The nanobody covers a mostly helical face of a DUF1844 domain-containing protein from a Planctomycetota bacterium. Two helical stretches, carrying both nonpolar and charged side chains, form most of this surface, and a loop lies along one edge.

Target sequence: MACILPTLLHRASKGVIMSDASSALPEANFLTFCSGLCTQALMQLGEVPFPDSGQRQENLPFARYTIDILCILREKTQGNLTQEERSYLDAAIEDLQTRMAQKQS

Starting nanobody: QVQLQESGGGLVQAGGSLKLSCTASGLNILLYAMGWFRQIARKKREFVASIGPVGDNANYLDSVKGRFIISRDDAKNTLYLQMNSLKPEDTAVYYCAAGPGFFGLAKPEDYQYWGQGTQVTVSS

Here is the predicted structure of the unmutated complex.
């Protein structure tokens, strides 16, 4: 299932229905795609609540899977990222791996 | 474990300026949506400004737009709010908040981590 989560959360939070995608969506690019996966990993680590339930739920096998996907993306894009994109991805993966290790100890 | 610490509040005369800072520990702000809220006694926290996890996607309360500038320094893990042309109605406790890395978060319930607040008082 493709995950395009970064733009669908809180559709009703602005008073006008946020399902008007043209006014609420960020630009589709590599950084916004990666930030969506990072948010998914944080939800799976229990750091932020899932939007549907509003509850924090830890699922470490899924968190590891999502972090592994980020690592695969970094490998597959090697040599083809801007400095900003590389710096973001490196910092994000390092942070998520640290959080994962703390949860498993 | 996660801590957000605001600083830079104080007393200032109307028309003046103040810059708030919020330093995070236990989380990396580049993964989060960051926001500023304010609270006048006995009222609900009011959204002031937010900035998304990437890019320059900032949102403002209409009454502060053009006067307040939210920014972040990801290398210092610090969020800022530059407040210019301050008015007595800006008097409040200002809170730093972090929430999921989505865009357009404007409700207090969208944010999971909160600082202790810093008082801003604008005298007439």
């Amino acid at each position: 299932m493709a995950c395009i989560l970064p733009t669908l959360l809180h559709r009703a939070s602005k008073g006008v229905i946020m399902s008007d995608a043209s006014s609420a969506l960020p630009e589709a690019n590599f950084l916004t795609f990666c930030s969506g996966l990072c948010t998914q990993a944080l939800m799976q680590l229990g750091e932020v609540p899932f939007p549907d339930s509003g509850q924090r739920q830890e699922n470490l096998p899924f968190a590891r899977y999502t972090i592994d996907i980020l690592c695969i993306l970094r490998e597959k894009t090697q040599g083809n990222l801007t400095q900003e994109e590389r710096s973001y991805l490196d910092a994000a993966i390092e942070d998520l791996q640290t959080r994962m290790a703390q949860k498993q100890s | 474990q996660v801590q957000l610490q605001e600083s830079g509040g104080g007393l200032v005369q109307a028309g003046g300026s103040l810059k708030l800072s919020c330093t995070a520990s236990g989380l990396n702000i580049l993964l989060y949506a960051m926001g500023w809220f304010r609270q006048i006694a006995r009222k609900k926290r009011e959204f002031v400004a937010s900035i998304g996890p990437v890019g320059d996607n900032a949102n403002y309360l209409d009454s502060v737009k053009g006067r307040f500038i939210i920014s972040r320094d990801d290398a210092k893990n610090t969020l800022y709010l530059q407040m210019n042309s301050l008015k007595p109605e800006d008097t409040a406790v200002y809170y730093c908040a972090a929430g999921p890395g989505f865009f357009g978060l404007a409700k207090p319930e969208d944010y999971q981590y909160w600082g202790q607040g810093t008082q801003v008082t604008v005298s007439s």

Residues are numbered sequentially along each chain, not by an antibody scheme. Nothing here is measured in the lab: every structure is modelled, and every effect is judged from the predicted interface.

In the starting model, CDR1 lies along the target helix that carries Y88, D95 and R99. CDR2 touches target L31, T32 and Y88, while CDR3 reaches target P26, T39 and the E47 to P49 loop. All mutations are in the binder. Each variant is made from, and compared with, the current lead, which at first is the starting nanobody.

The first variant combines N28->V and L31->I in CDR1 with Q112->H in CDR3, and is expected to enhance affinity. V28 keeps the packing on target D95 and adds a backbone hydrogen bond to it. I31 gives up leucine's contacts with target C38 and L96 for Y88 and A91, staying on A92 and D95, while H112 touches target V48 as well as P49. The pose shifts too: binder Y32 gains a hydrogen bond to D95, and binder G101 and Y113 lose theirs to target T39 and E47. No single mutation can take the credit, and all three pass into the current lead.

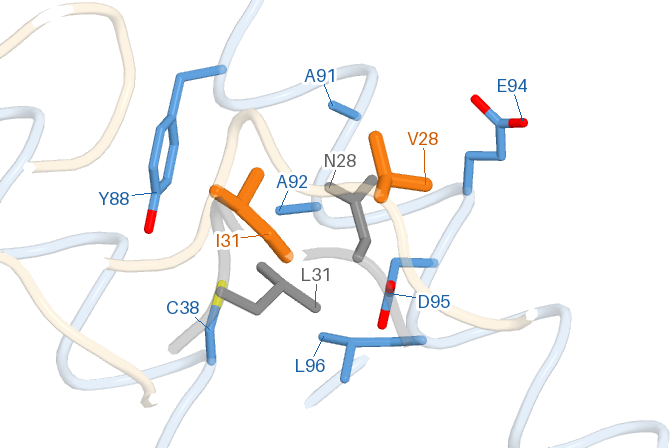
L31->I and N28->V near target Y88, A91, A92 and D95, with old side chains in gray, new ones in orange and target residues in blue. Here and below, any dashes link polar atoms that lie close in one sampled model; only those that persist from model to model count as bonds in the text.

L30->G in CDR1 is predicted to destabilize the complex severely. The leucine rests on target S87 and A91, and with glycine the model finds no reliable binding mode. Losing the side chain probably removes that support and makes the loop more flexible.

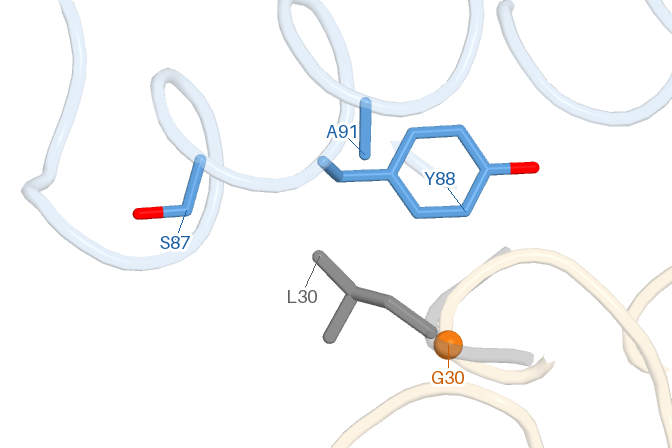
L30->G beside target S87, Y88 and A91.

Together, L30->V, V54->T in CDR2 and H112->L are expected to hurt badly. The binder can no longer be placed with confidence. Valine shortens the side chain facing target S87 and A91, threonine puts a hydroxyl where V54 packs on target E84 and Y88, and leucine replaces the ring on target V48 and P49. Any of these could be responsible.

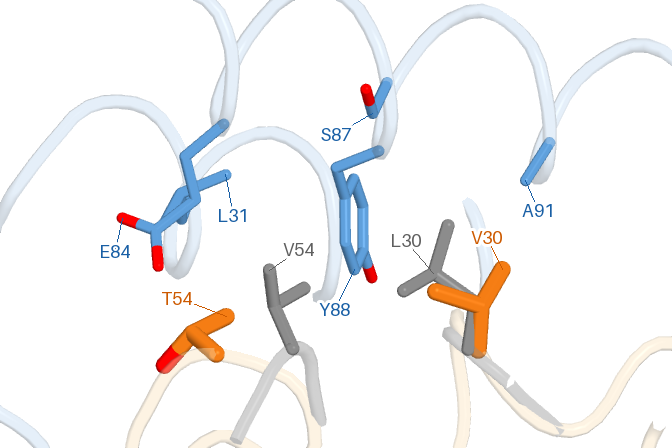
V54->T and L30->V, laid onto the earlier pose, near target E84, S87, Y88 and A91.

Pairing V28->N with F102->Y in CDR3 is expected to reduce affinity. The restored asparagine only grazes target A91 and D95, without valine's backbone hydrogen bond, and binder L30 comes off A91. Y102 stays on target T32 and S35 but trades L31 and Y88 for P26. Both sites lose nonpolar contacts, so the cost may be shared.

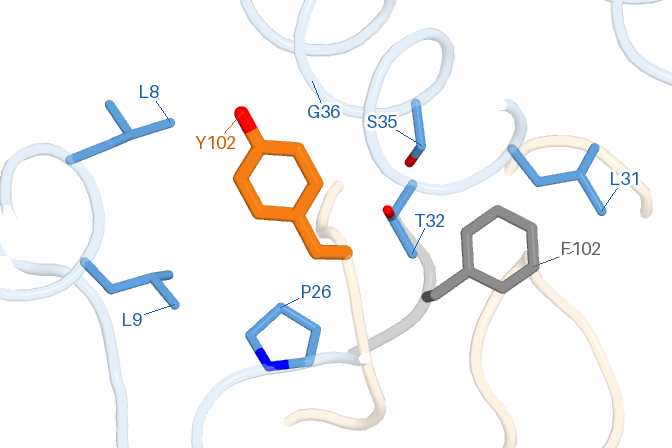
F102->Y among target P26, L31, T32 and S35.

With Y32->L in CDR1, the complex is predicted to be strongly destabilized. The tyrosine packs on target L42 and D95 and hydrogen bonds to D95 and R99, whereas the leucine variant has no dependable pose. Leucine is shorter and lacks a hydroxyl, so nonpolar bulk alone appears insufficient here.

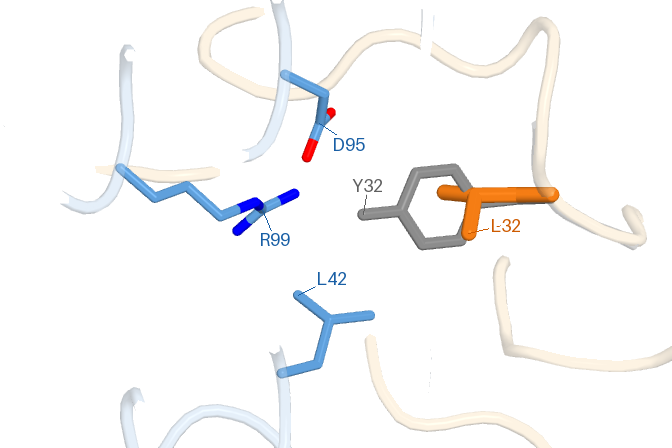
Y32->L, laid onto the earlier pose, with target L42, D95 and R99.

Y32->E is expected to reduce affinity sharply, and it too leaves the binding mode uncertain. Glutamate could in principle pair with target R99, but it would bring a negative charge close to D95 and offer L42 no ring to pack against.

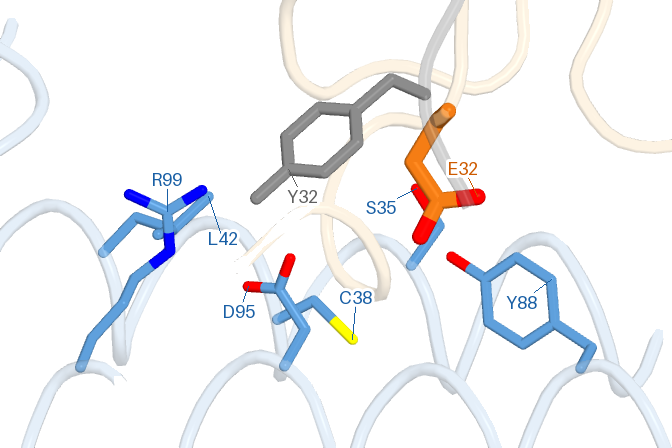
Y32->E, laid onto the earlier pose, near target L42, D95 and R99.

The CDR3 pair F102->L and L105->N is predicted to stabilize the complex. L102 covers the same target residues as phenylalanine (L31, T32, S35 and Y88), so this patch does not require an aromatic ring. L105 only brushes target A21, and N105 has no lasting contact. The new contacts arise elsewhere: binder V28 reaches target E94, binder L30 packs on Y88, and the backbone of binder G55 hydrogen bonds to E84. The binder may be settling more closely against this helix, though the two mutations cannot be separated. Both join the current lead.

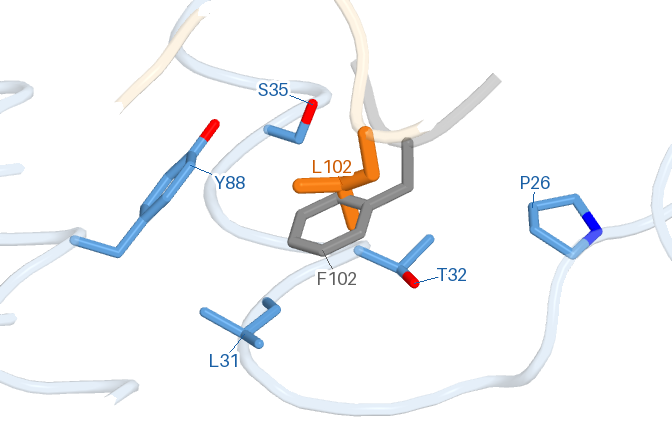
F102->L against target L31, T32, S35 and Y88.

L30->R is expected to enhance affinity. Arginine keeps leucine's packing on target Y88 and A91 and adds hydrogen bonds to S87 and the backbone of E84. Its long aliphatic stem can do the work of leucine while its tip reaches polar partners, which likely explains the gain. R30 is carried forward.

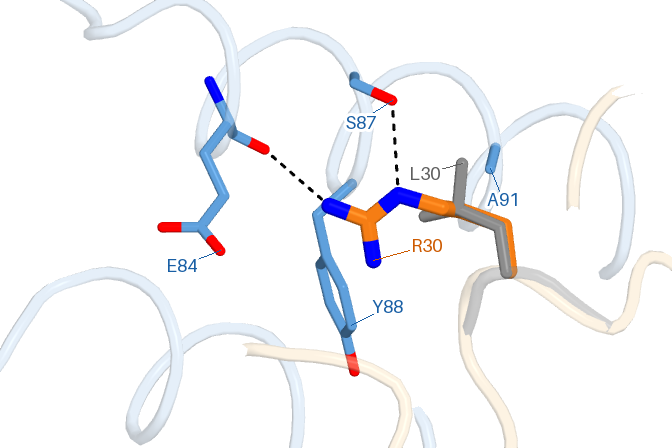
L30->R alongside target E84, S87, Y88 and A91.

The substitution V28->Y is expected to hurt. Tyrosine retains the packing on target A91, E94 and D95 and the backbone hydrogen bond to D95, and even adds a hydrogen bond to E94. The contacts do not explain the loss, and they show that an extra bond need not mean a better design.

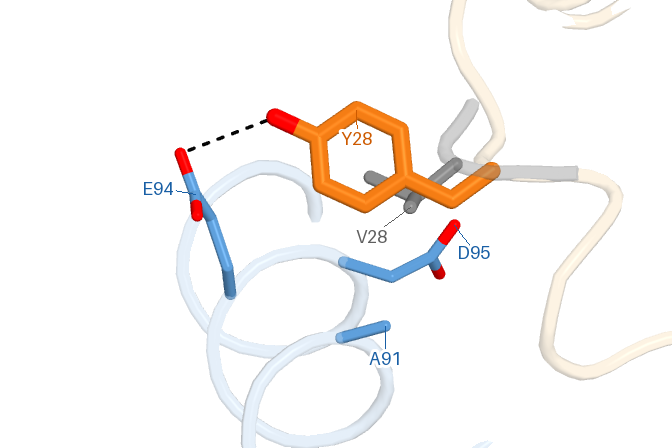
V28->Y over target A91, E94 and D95.

Combining V28->K with I31->Y is predicted to destabilize the complex greatly, and no trustworthy pose emerges. Lysine would face acidic target E94 and D95, but it replaces a compact nonpolar group. Tyrosine may be too large for the spot where I31 fits among target Y88, A91, A92 and D95. The variant does not tell which matters more.

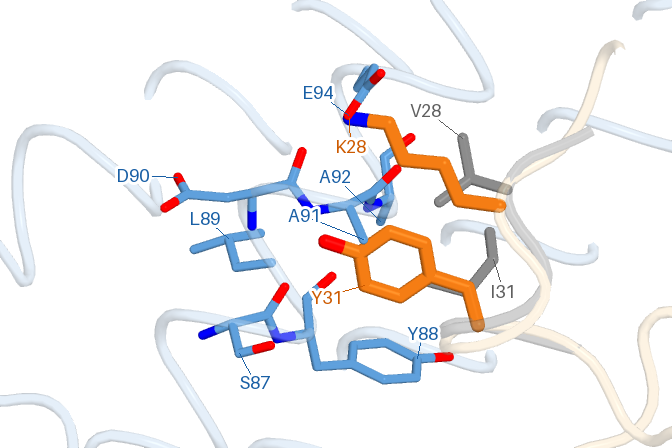
I31->Y and V28->K, laid onto the earlier pose, near target Y88, A91, A92 and E94.

F103->E in CDR3 is expected to help. In the current lead the phenylalanine has no consistent target contact, and glutamate just skims target V16, so contacts say little about the gain. A charged group may simply suit a position with nothing to pack on. E103 stays in the current lead.

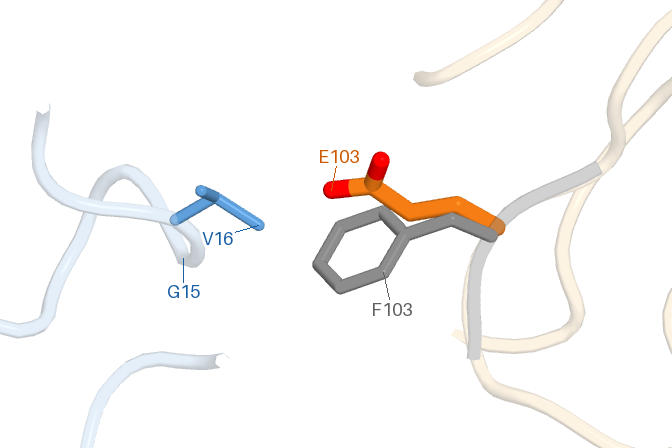
F103->E near target G15 and V16.

A large drop in affinity is expected from Y32->W together with H112->D. Tryptophan touches target L42 and V48 but loses both the packing and the hydrogen bond on D95. D112 keeps V48 and forms a backbone hydrogen bond with target R56, but lets go of P49. Binder Y113 also loses a hydrogen bond to target R99 while gaining one to the E47 backbone. The missing link to D95 is a plausible cause, although the aspartate may contribute.

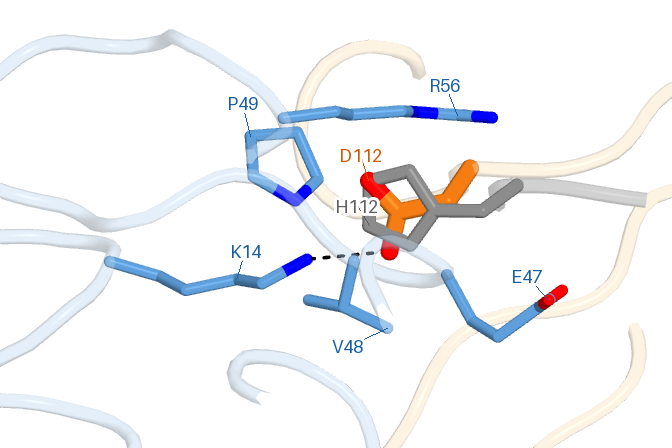
H112->D near target E47, V48, P49 and R56.

On its own, I31->N is predicted to destabilize the complex severely. Isoleucine packs on target Y88, A91, A92 and D95, and with asparagine the binder has no convincing placement. An amide of similar size would have to shed water to enter this largely nonpolar site, which suggests that hydrophobic character matters here.

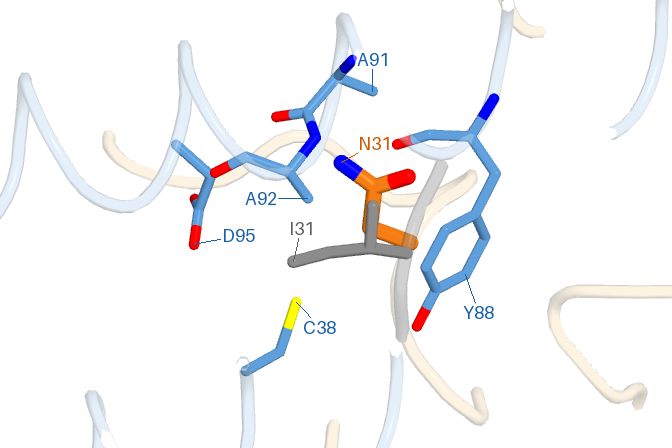
I31->N, laid onto the earlier pose, among target Y88, A91, A92 and D95.

Y32->R is expected to hurt considerably. Arginine forms a salt bridge with target D95, but it loses tyrosine's packing on L42 and brings its positive charge near target R99. Binder V28, P100 and L102 also lose their contacts with target E94, T39 and L31, respectively. With opposite charges side by side on the target, either charge at position 32 probably meets some repulsion.

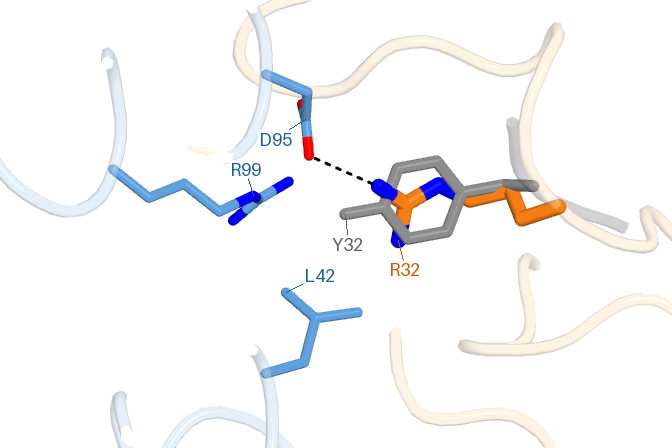
Y32->R with target L42, D95 and R99.

The CDR1 pair L27->K and Y32->W is expected to reduce affinity substantially. Where L27 scarcely meets target D95 and R99, lysine packs on R99 and hydrogen bonds to target Q102. Tryptophan holds on to L42 but again loses D95. The backbone hydrogen bonds from binder G26 to R99 and from binder V28 to D95 disappear, as does the V28 contact with E94. Tryptophan is never tested alone, but its presence in two poor variants suggests that it cannot stand in for tyrosine.

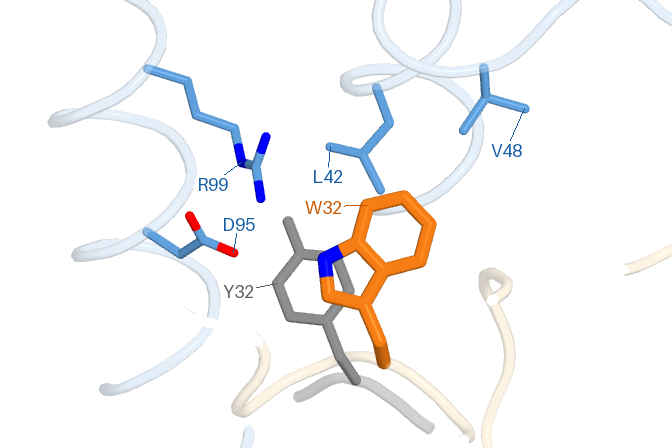
Y32->W near target L42, V48, D95 and R99.

V28->T is predicted to destabilize the complex. Threonine has nearly the shape of valine and preserves the packing and backbone hydrogen bond on target D95, yet it loses A91 and E94. Swapping a methyl for a hydroxyl seems to weaken a small nonpolar contact. Taken with the tyrosine result, this points to a compact hydrophobic side chain at position 28.

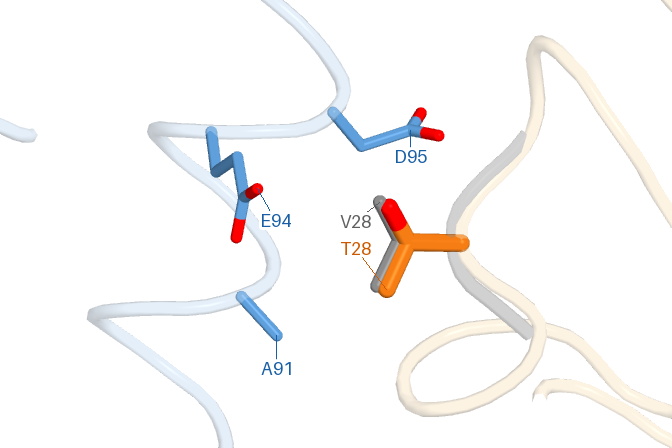
V28->T beside target A91, E94 and D95.

R30->N is expected to hurt a great deal. Asparagine touches only target A91, losing the packing on Y88 and the hydrogen bonds to S87 and the E84 backbone. Binder G55 loses its bond to E84 as well. Polarity alone is evidently not enough, and this position appears to need length.

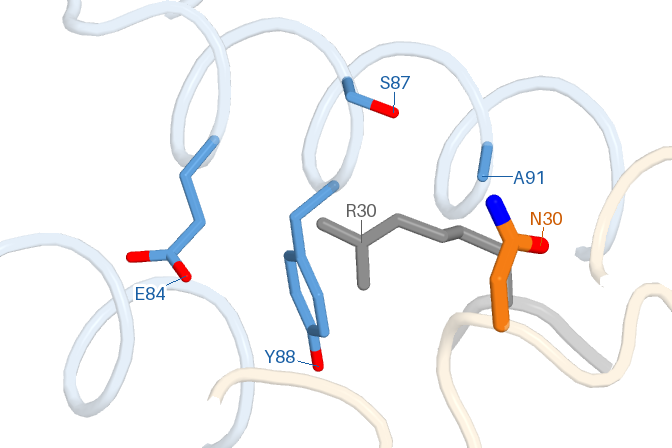
R30->N near target E84, S87, Y88 and A91.

G26->Y in CDR1, combined with Y32->V, is predicted to destabilize the complex strongly, leaving no well-defined pose. Glycine 26 hydrogen bonds to target R99 through its backbone, a geometry that a bulky residue might disturb. Valine is probably too short to span target L42 and D95 and has no hydroxyl. The earlier results at position 32 make it a likely contributor, but the two effects are not separated.

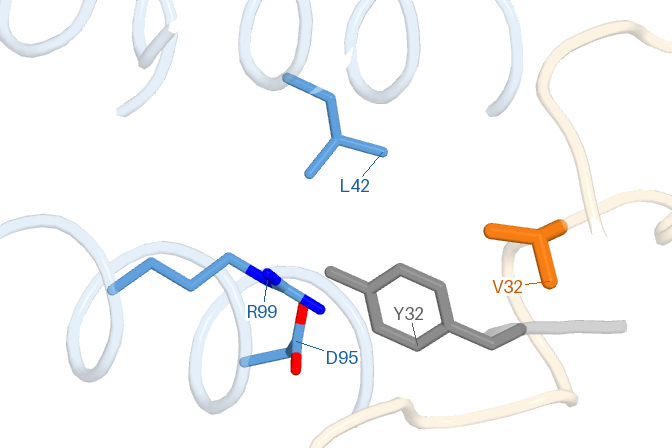
Y32->V, laid onto the earlier pose, with target L42, D95 and R99.

The best design overall is the lead reached with F103->E. It differs from the start by N28->V, L30->R, L31->I, F102->L, F103->E, L105->N and Q112->H. Its interface is modelled with confidence, and it is expected to have much higher affinity than the starting nanobody.

Best design: QVQLQESGGGLVQAGGSLKLSCTASGLVIRIYAMGWFRQIARKKREFVASIGPVGDNANYLDSVKGRFIISRDDAKNTLYLQMNSLKPEDTAVYYCAAGPGLEGNAKPEDYHYWGQGTQVTVSS

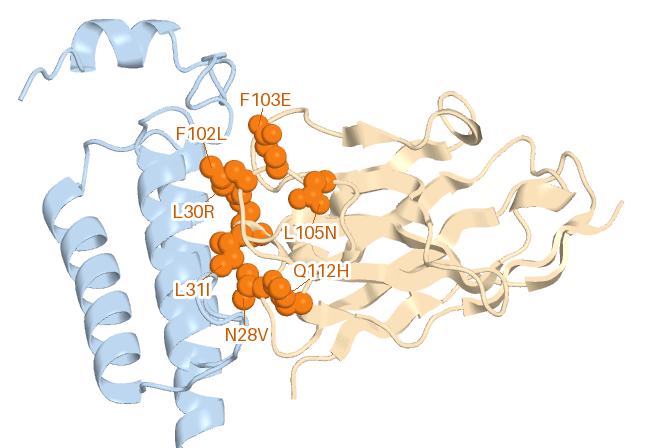
The whole final complex, with the target in pale blue, the binder in pale orange and the side chains that differ from the start as orange spheres.

For this target, the predictions favor a binder whose CDR1 fits closely along the helix from E84 to R99. Binder position 28 does best with a small nonpolar residue, valine, against target A91, E94 and D95. Position 30 prefers a long side chain, ideally arginine, that packs on target Y88 and A91 while hydrogen bonding to S87 and the E84 backbone. Position 31 suits a branched hydrophobic residue such as isoleucine beside target Y88 and A92. Position 32 calls for tyrosine, which both packs on target L42 and hydrogen bonds to D95; every variant that replaces it fares far worse.

Around this core, with less direct evidence, the models favor keeping binder G26 bonded to target R99, V54 and G55 against target E84, L102 on the patch around target L31 and S35, and H112 and Y113 on the E47 to P49 loop. Binder position 103, at the margin, does better with glutamate than with phenylalanine. The predictions argue against short side chains at binder position 30, a polar one at 31, a bulky or hydroxyl-bearing one at 28, and either charge at 32.